# Side-chain replacements in a nanobody against a DUF5615 domain-containing protein

Target, a DUF5615 domain-containing protein from unclassified Betaproteobacteria: MATTMRVLLDESVPKAFGFSLAPHFVRTAQAAGFGGLLNGELLAALKAADYEVLITFDQNLPYQQNSNLPVPVVVLRAKNNRIETALRFVPEVLALLAAPLKPGVIVLDSDA

Starting nanobody, numbered sequentially along the chain: EVQLVESGGGLVQAGGSLRLSCVASGIGANTDYMAWYRQPPGNERDWVATIIGKFIRYADSVKGRFTVSRDNAKNTLYLQMNSLEPEDTATYYCWDLVREIWGQGTLVTVSS

The predicted pose of the binder on its target:
Amino acid sequence: MATTMRVLLDESVPKAFGFSLAPHFVRTAQAAGFGGLLNGELLAALKAADYEVLITFDQNLPYQQNSNLPVPVVVLRAKNNRIETALRFVPEVLALLAAPLKPGVIVLDSDA
Amino acid sequence: EVQLVESGGGLVQAGGSLRLSCVASGIGANTDYMAWYRQPPGNERDWVATIIGKFIRYADSVKGRFTVSRDNAKNTLYLQMNSLEPEDTATYYCWDLVREIWGQGTLVTVSS
């Protein structure tokens, strides 16, 4: 049985990265109707819309929050956010999505 | 620019096999970051497989029956389809994850 997650990509993550996570349900913040929301507003909105994970290249996003994060936030740490760079994270992201995650920050580092 | 051309589709009896090809051509073409999708008649495109360098992942419905391979010298991605079933009937597409382009598709019809 395949476990599927509802995943949101913030504006820093290339849209095409979402195809690499199939069959998970993946949307960008813009496609989900959350374009232009500040980080705290974004986190509240995605939780209210039943998204289960936020993926971002923005290393500062989780540390700009004063309180507990409402969902797991996966931070992709790399030199840039080009699609080729993002794709290198796919095995690790899929491994994380294979099981329930607790709210909090998860940092994945690029070795490239 | 890069173009993708699928071939190898056709009519086959249930239990049979087909091998599809996806040729990438143009300056900078490669098959490093690809996916296979299929569109059954009257339905949406379904994910079949994702290829990210050496990392290859299959949809549960085809796992064990379909195998991806590539010939880098020819910039060609292959989909070997064994033990075909009528529900595998679809137009098969390759997708370039980096360049965000689709091929034109090749029709596979599996008769019972």

All structures and outcomes came from comparing computed models, and none was measured.

## 1. F to S at position 55 and V to A at position 98

For this variant, predicted binding deteriorated sharply. In the parent sequence, F55 in CDR2 lay against target V90, P91 and L94, while V98 in CDR3 met target I83 and E84. The variant could not be placed reliably on the target. Both replacements removed nonpolar surface, a plausible cause, but their effects could not be separated.

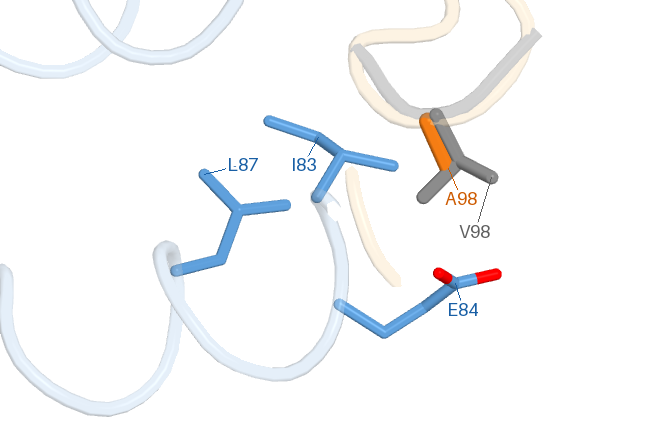
V to A at position 98, overlaid on the parent pose, with the old side chain gray, the new one orange and target I83, E84 and L87 blue. The close-ups each come from a single predicted structure, whose polar contacts are dashed; some don't hold up in repeat predictions, and the text doesn't count them.

## 2. L to R at position 97

With arginine here, the modelled interface was far worse. L97 in CDR3 had rested against target F19 and L87, and no dependable binding mode emerged after the replacement. A charged group was probably costly to bury between these hydrophobic residues.

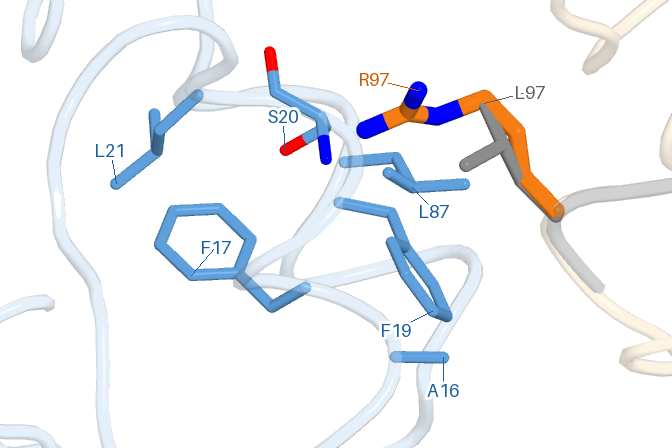
L to R at position 97, overlaid on the parent pose, near target A16, F19, S20 and L87.

## 3. R to M at position 57 and W to I at position 95

Edited this way, the nanobody was expected to bind about as strongly, and the parent sequence was kept. R57 in CDR2 had hydrogen-bonded to the backbone of target S20 and A22 and leaned on target L94. Methionine retained only the L94 contact. In CDR3, I95 lost tryptophan's contact with target F19, while binder F55 and L97 let go of target V90 and F19, respectively. The contacts did not explain why these losses cost so little.

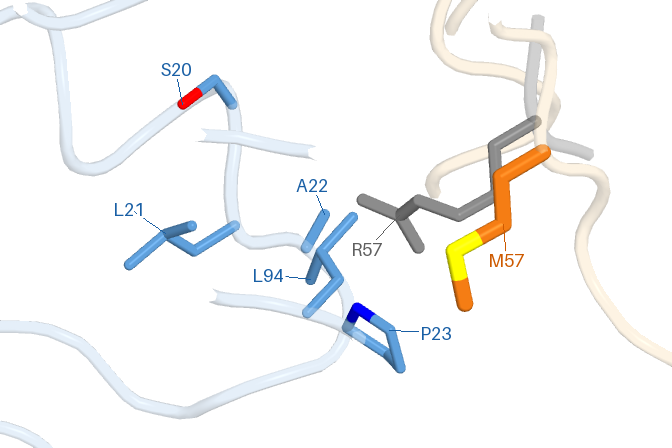
R to M at position 57, with target S20, A22 and L94.

## 4. I to E at position 52

This replacement was predicted to be strongly unfavorable. I52 in CDR2 had sat against target L87 and V90, and the glutamate variant had no well-defined position on the target. That nonpolar helical surface presumably offered nothing to compensate for stripping water from a carboxylate.

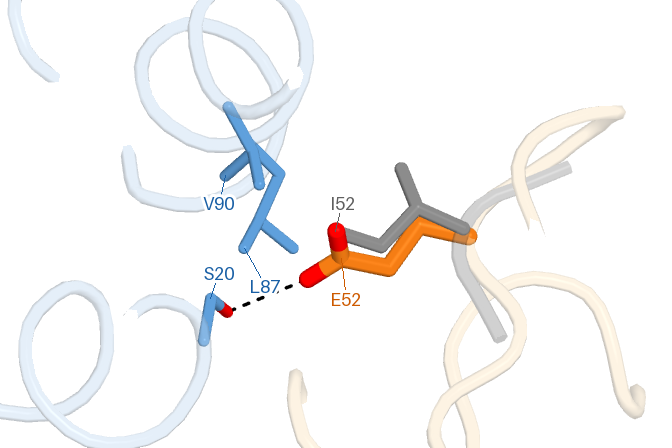
I to E at position 52, with target S20, L87 and V90.

## 5. I to S at position 52

For the serine variant, computed binding also fell steeply. No reliable complex formed to show what became of the contacts with target L87 and V90. Since serine is small and uncharged, the result suggested that losing isoleucine's hydrophobic bulk was damaging even without an added charge.

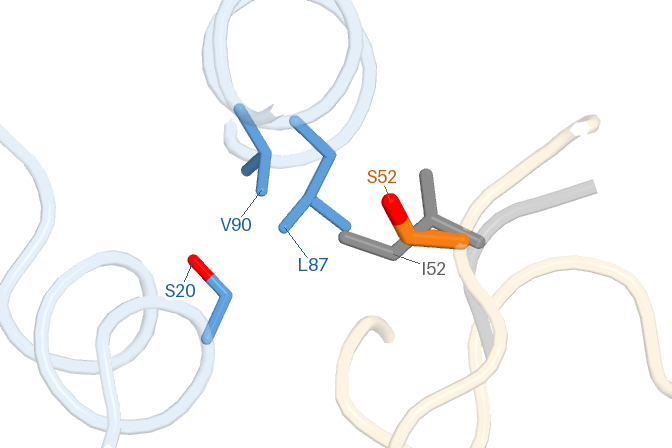
I to S at position 52, with target S20, L87 and V90.

## 6. Y to I at position 33 and E to L at position 100

The predicted interface was worse for this pair. I33 in CDR1 kept tyrosine's contact with target L87, and L100 in CDR3 added target F19 to the existing contact with target A16. However, binder F55 lost target V90, and binder V98 lost target I83 and E84. These losses may have outweighed the local gain, though neither replacement could be blamed alone.

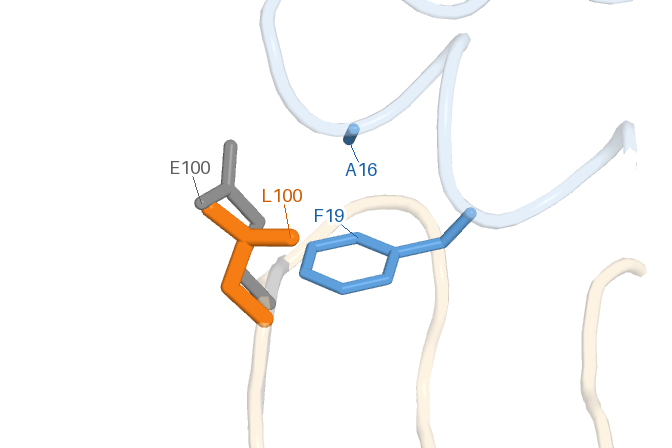
E to L at position 100, with target A16 and F19.

## 7. R to F at position 57

Given phenylalanine here, the nanobody was expected to bind much less strongly. Its placement became uncertain. The ring could not donate arginine's hydrogen bonds to target S20 and A22, but neither could the methionine tolerated in variant 3, so its rigid, broad shape was probably part of the problem.

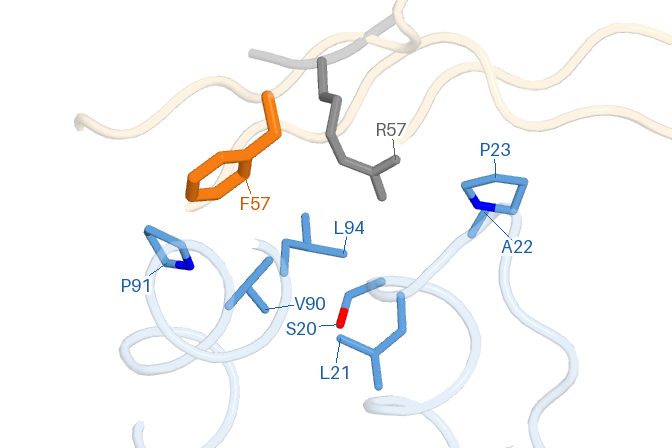
R to F at position 57, with target S20, A22, P23 and L94.

## 8. R to E at position 57

The charge reversal was unfavorable in the prediction. E57 kept neither the backbone hydrogen bonds nor the contact with target L94, and binder F55 and V98 lost target V90 and I83, respectively. A carboxylate cannot donate hydrogen bonds to backbone carbonyls, which likely made it a poor partner for this stretch.

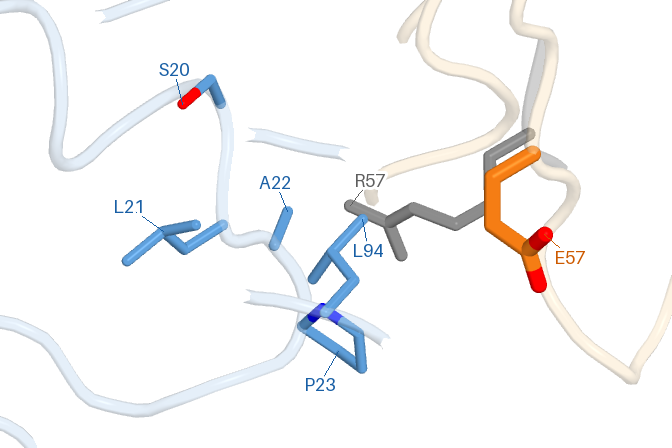
R to E at position 57, with target S20, A22 and L94.

## 9. F to I at position 55

For the isoleucine variant, modelled binding deteriorated. Phenylalanine had covered target V90, P91 and L94, whereas the new complex was too uncertain to assign contacts. Hydrophobicity alone seemed insufficient, perhaps because a shorter, beta-branched side chain could not follow the same surface.

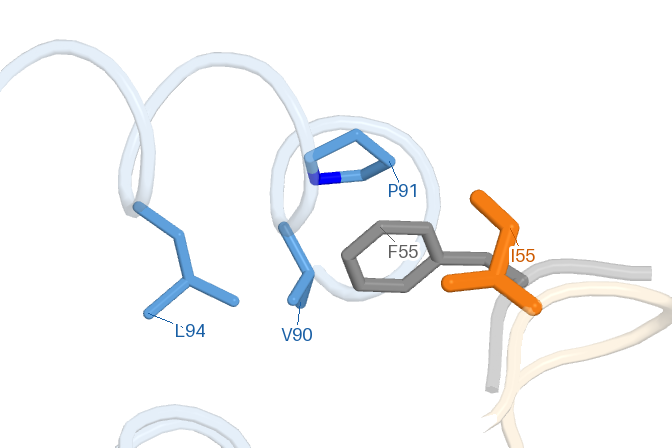
F to I at position 55, with target V90, P91 and L94.

## 10. F to Y at position 55 and R to K at position 57

Together these replacements gave a worse computed interface. Y55 stayed against target P91 and L94 but lost V90. K57 still reached target L94, without arginine's hydrogen bonds to S20 and A22. Keeping a ring and a positive charge thus did not preserve the contacts, although either replacement might have caused the decline.

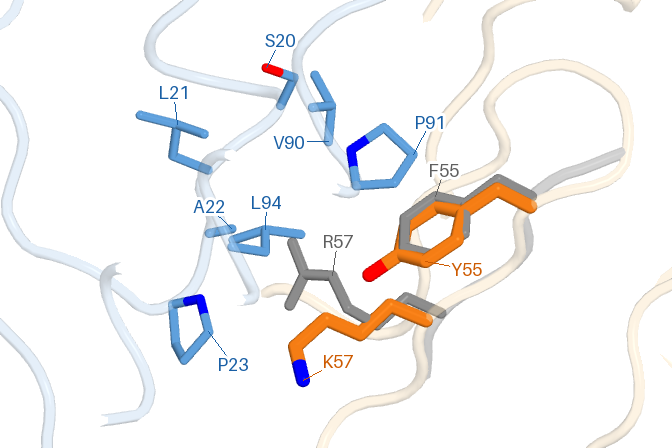
R to K at position 57 and F to Y at position 55, with target S20, A22, V90, P91 and L94.

## 11. F to L at position 55 and W to Y at position 95

With this pair, the nanobody was predicted to bind about as strongly, and the parent sequence again stayed. L55 only grazed target V90 and P91 and no longer reached L94, while Y95 preserved the contact with target F19. Binder I52 also lost target V90. The thinner contacts did not account for the unchanged outcome.

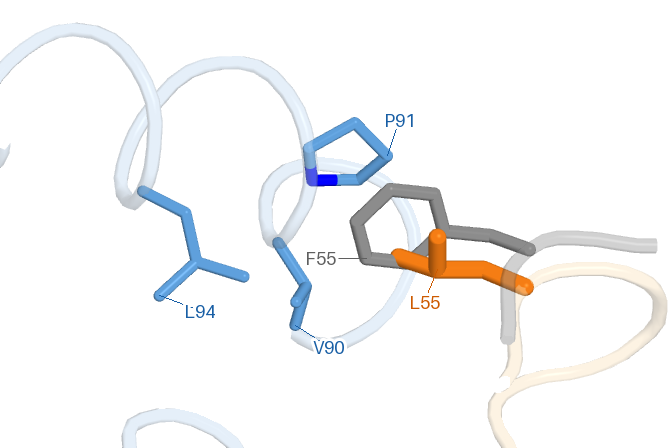
F to L at position 55, with target V90, P91 and L94.

## 12. R to Q at position 57

Glutamine was computed to be highly unfavorable. The variant found no convincing arrangement on the target. This shorter, neutral side chain may have reproduced neither arginine's hydrogen bonds to target S20 and A22 nor the nonpolar contact with target L94 that methionine had retained.

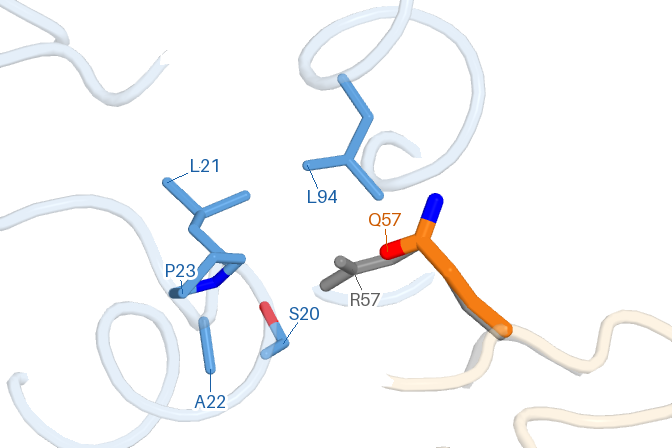
R to Q at position 57, overlaid on the parent pose, with target S20, A22 and L94.

## 13. I to Y at position 52

For this variant, predicted binding dropped markedly. Isoleucine had fitted against target L87 and V90, but tyrosine left the nanobody without a trustworthy placement. The ring was perhaps too large. Taken with glutamate and serine, it pointed to a need for a medium-sized aliphatic residue.

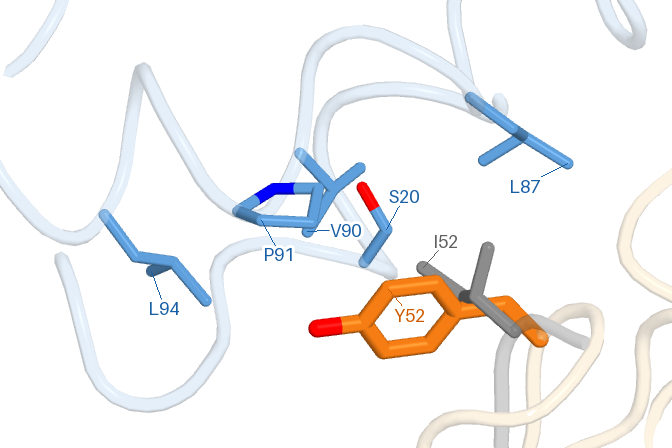
I to Y at position 52, with target S20, L87 and V90.

## 14. L to A at position 97 and V to L at position 98

The modelled interface was better, and this variant became the parent sequence. A97 kept the contact with target F19 but gave up L87, while L98 left target I83 and E84 and only brushed F19.

The nanobody also shifted on the target. Binder Y33 moved from target L87 to A16, and binder I52 and F55 both gained target S20 while losing V90 and P91, respectively. The benefit probably came from this reseating toward the target helix carrying A16, F19 and S20, and could not be assigned to either replacement alone.

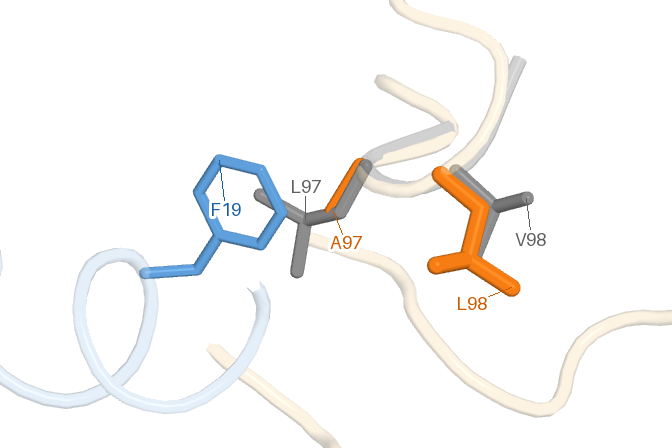
L to A at position 97 and V to L at position 98, with the old binder overlaid on the new pose beside target F19.

## 15. A to F at position 97

With phenylalanine here, the nanobody was expected to bind more strongly, and the replacement was carried forward. Alanine had touched only target F19, whereas the ring reached A16 as well, and binder L98 gained target K15. The larger side chain plausibly filled space left along the helix in the shifted arrangement.

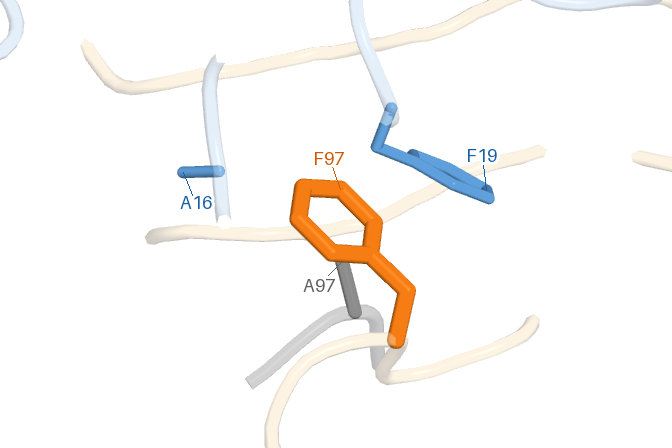
A to F at position 97, with target A16 and F19.

## 16. F to H at position 55

Histidine was predicted to be unfavorable, so F55 was retained. In the parent sequence it lay against target S20, L87 and V90, but H55 made no persistent contact. The nanobody shifted again: its Y33 returned from target A16 to L87, its I52 from target S20 to V90, and its F97 exchanged target A16 for S20. The smaller, more polar ring was probably a poor anchor on this largely hydrophobic patch.

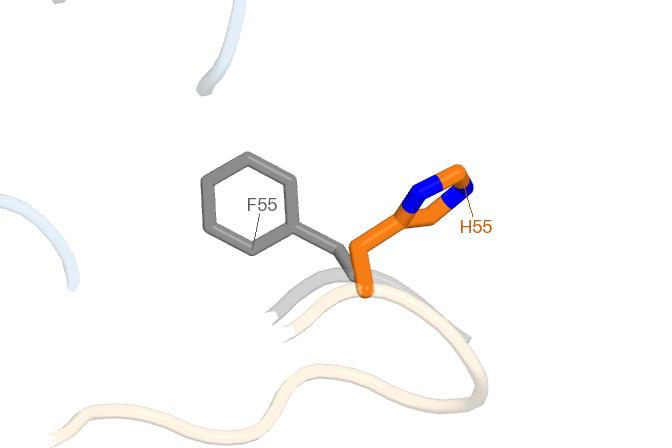
F to H at position 55, with the old binder overlaid on the new pose and no target residue near enough to draw.

## 17. F to Y at position 97

For the tyrosine variant, computed binding improved, and it became the parent sequence. Y97 held target F19 but no longer A16, and binder Y33 and I52 both gained F19. Meanwhile binder W95 lost target F19, binder L98 lost target K15, and the salt bridge from binder E100 to that lysine disappeared. Closer enclosure of F19 may have outweighed these losses. No hydrogen bond to the target explained the benefit of the hydroxyl.

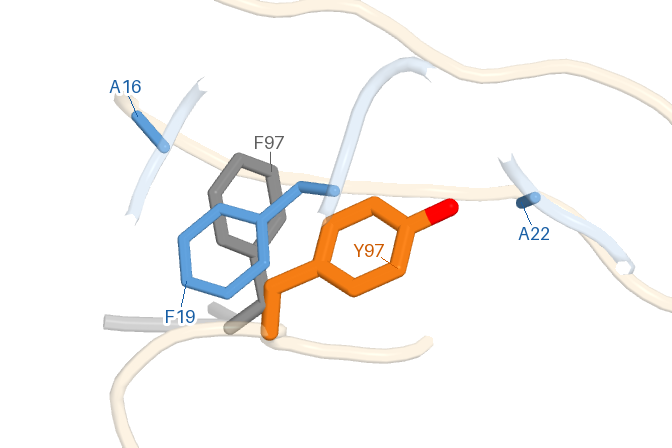
F to Y at position 97, with target A16, F19 and A22.

## The resulting design and the target's preferences

Variant 17 was the best overall: EVQLVESGGGLVQAGGSLRLSCVASGIGANTDYMAWYRQPPGNERDWVATIIGKFIRYADSVKGRFTVSRDNAKNTLYLQMNSLEPEDTATYYCWDYLREIWGQGTLVTVSS

It differed from the start by L to Y at position 97 and V to L at position 98. Its interface was modelled with confidence, and its predicted binding was far better than the starting nanobody's.

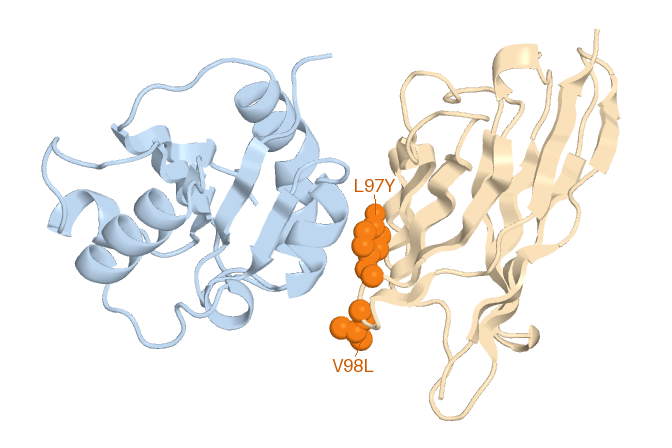
The final complex, with the target pale blue, the binder pale orange and side chains that differ from the start as orange spheres.

The predictions favored a binder that gathered aromatic and aliphatic side chains around target F19, using Y33, I52 and Y97. At position 97, with L98 alongside, tyrosine did better than phenylalanine, and phenylalanine better than alanine. In CDR2 they favored keeping isoleucine at 52, phenylalanine at 55 against target S20, L87 and V90, and arginine at 57 to bond with the backbone of target S20 and A22 while resting on L94. Framework W47 covered target A22 and P23 but was never varied.

The predictions argued against arginine at 97, glutamate, serine or tyrosine at 52, isoleucine or histidine at 55, and phenylalanine, glutamate or glutamine at 57, although all but histidine were tried only before the nanobody shifted. Leucine at 55 and methionine at 57 were tolerated, each alongside a replacement at 95, but brought no predicted gain.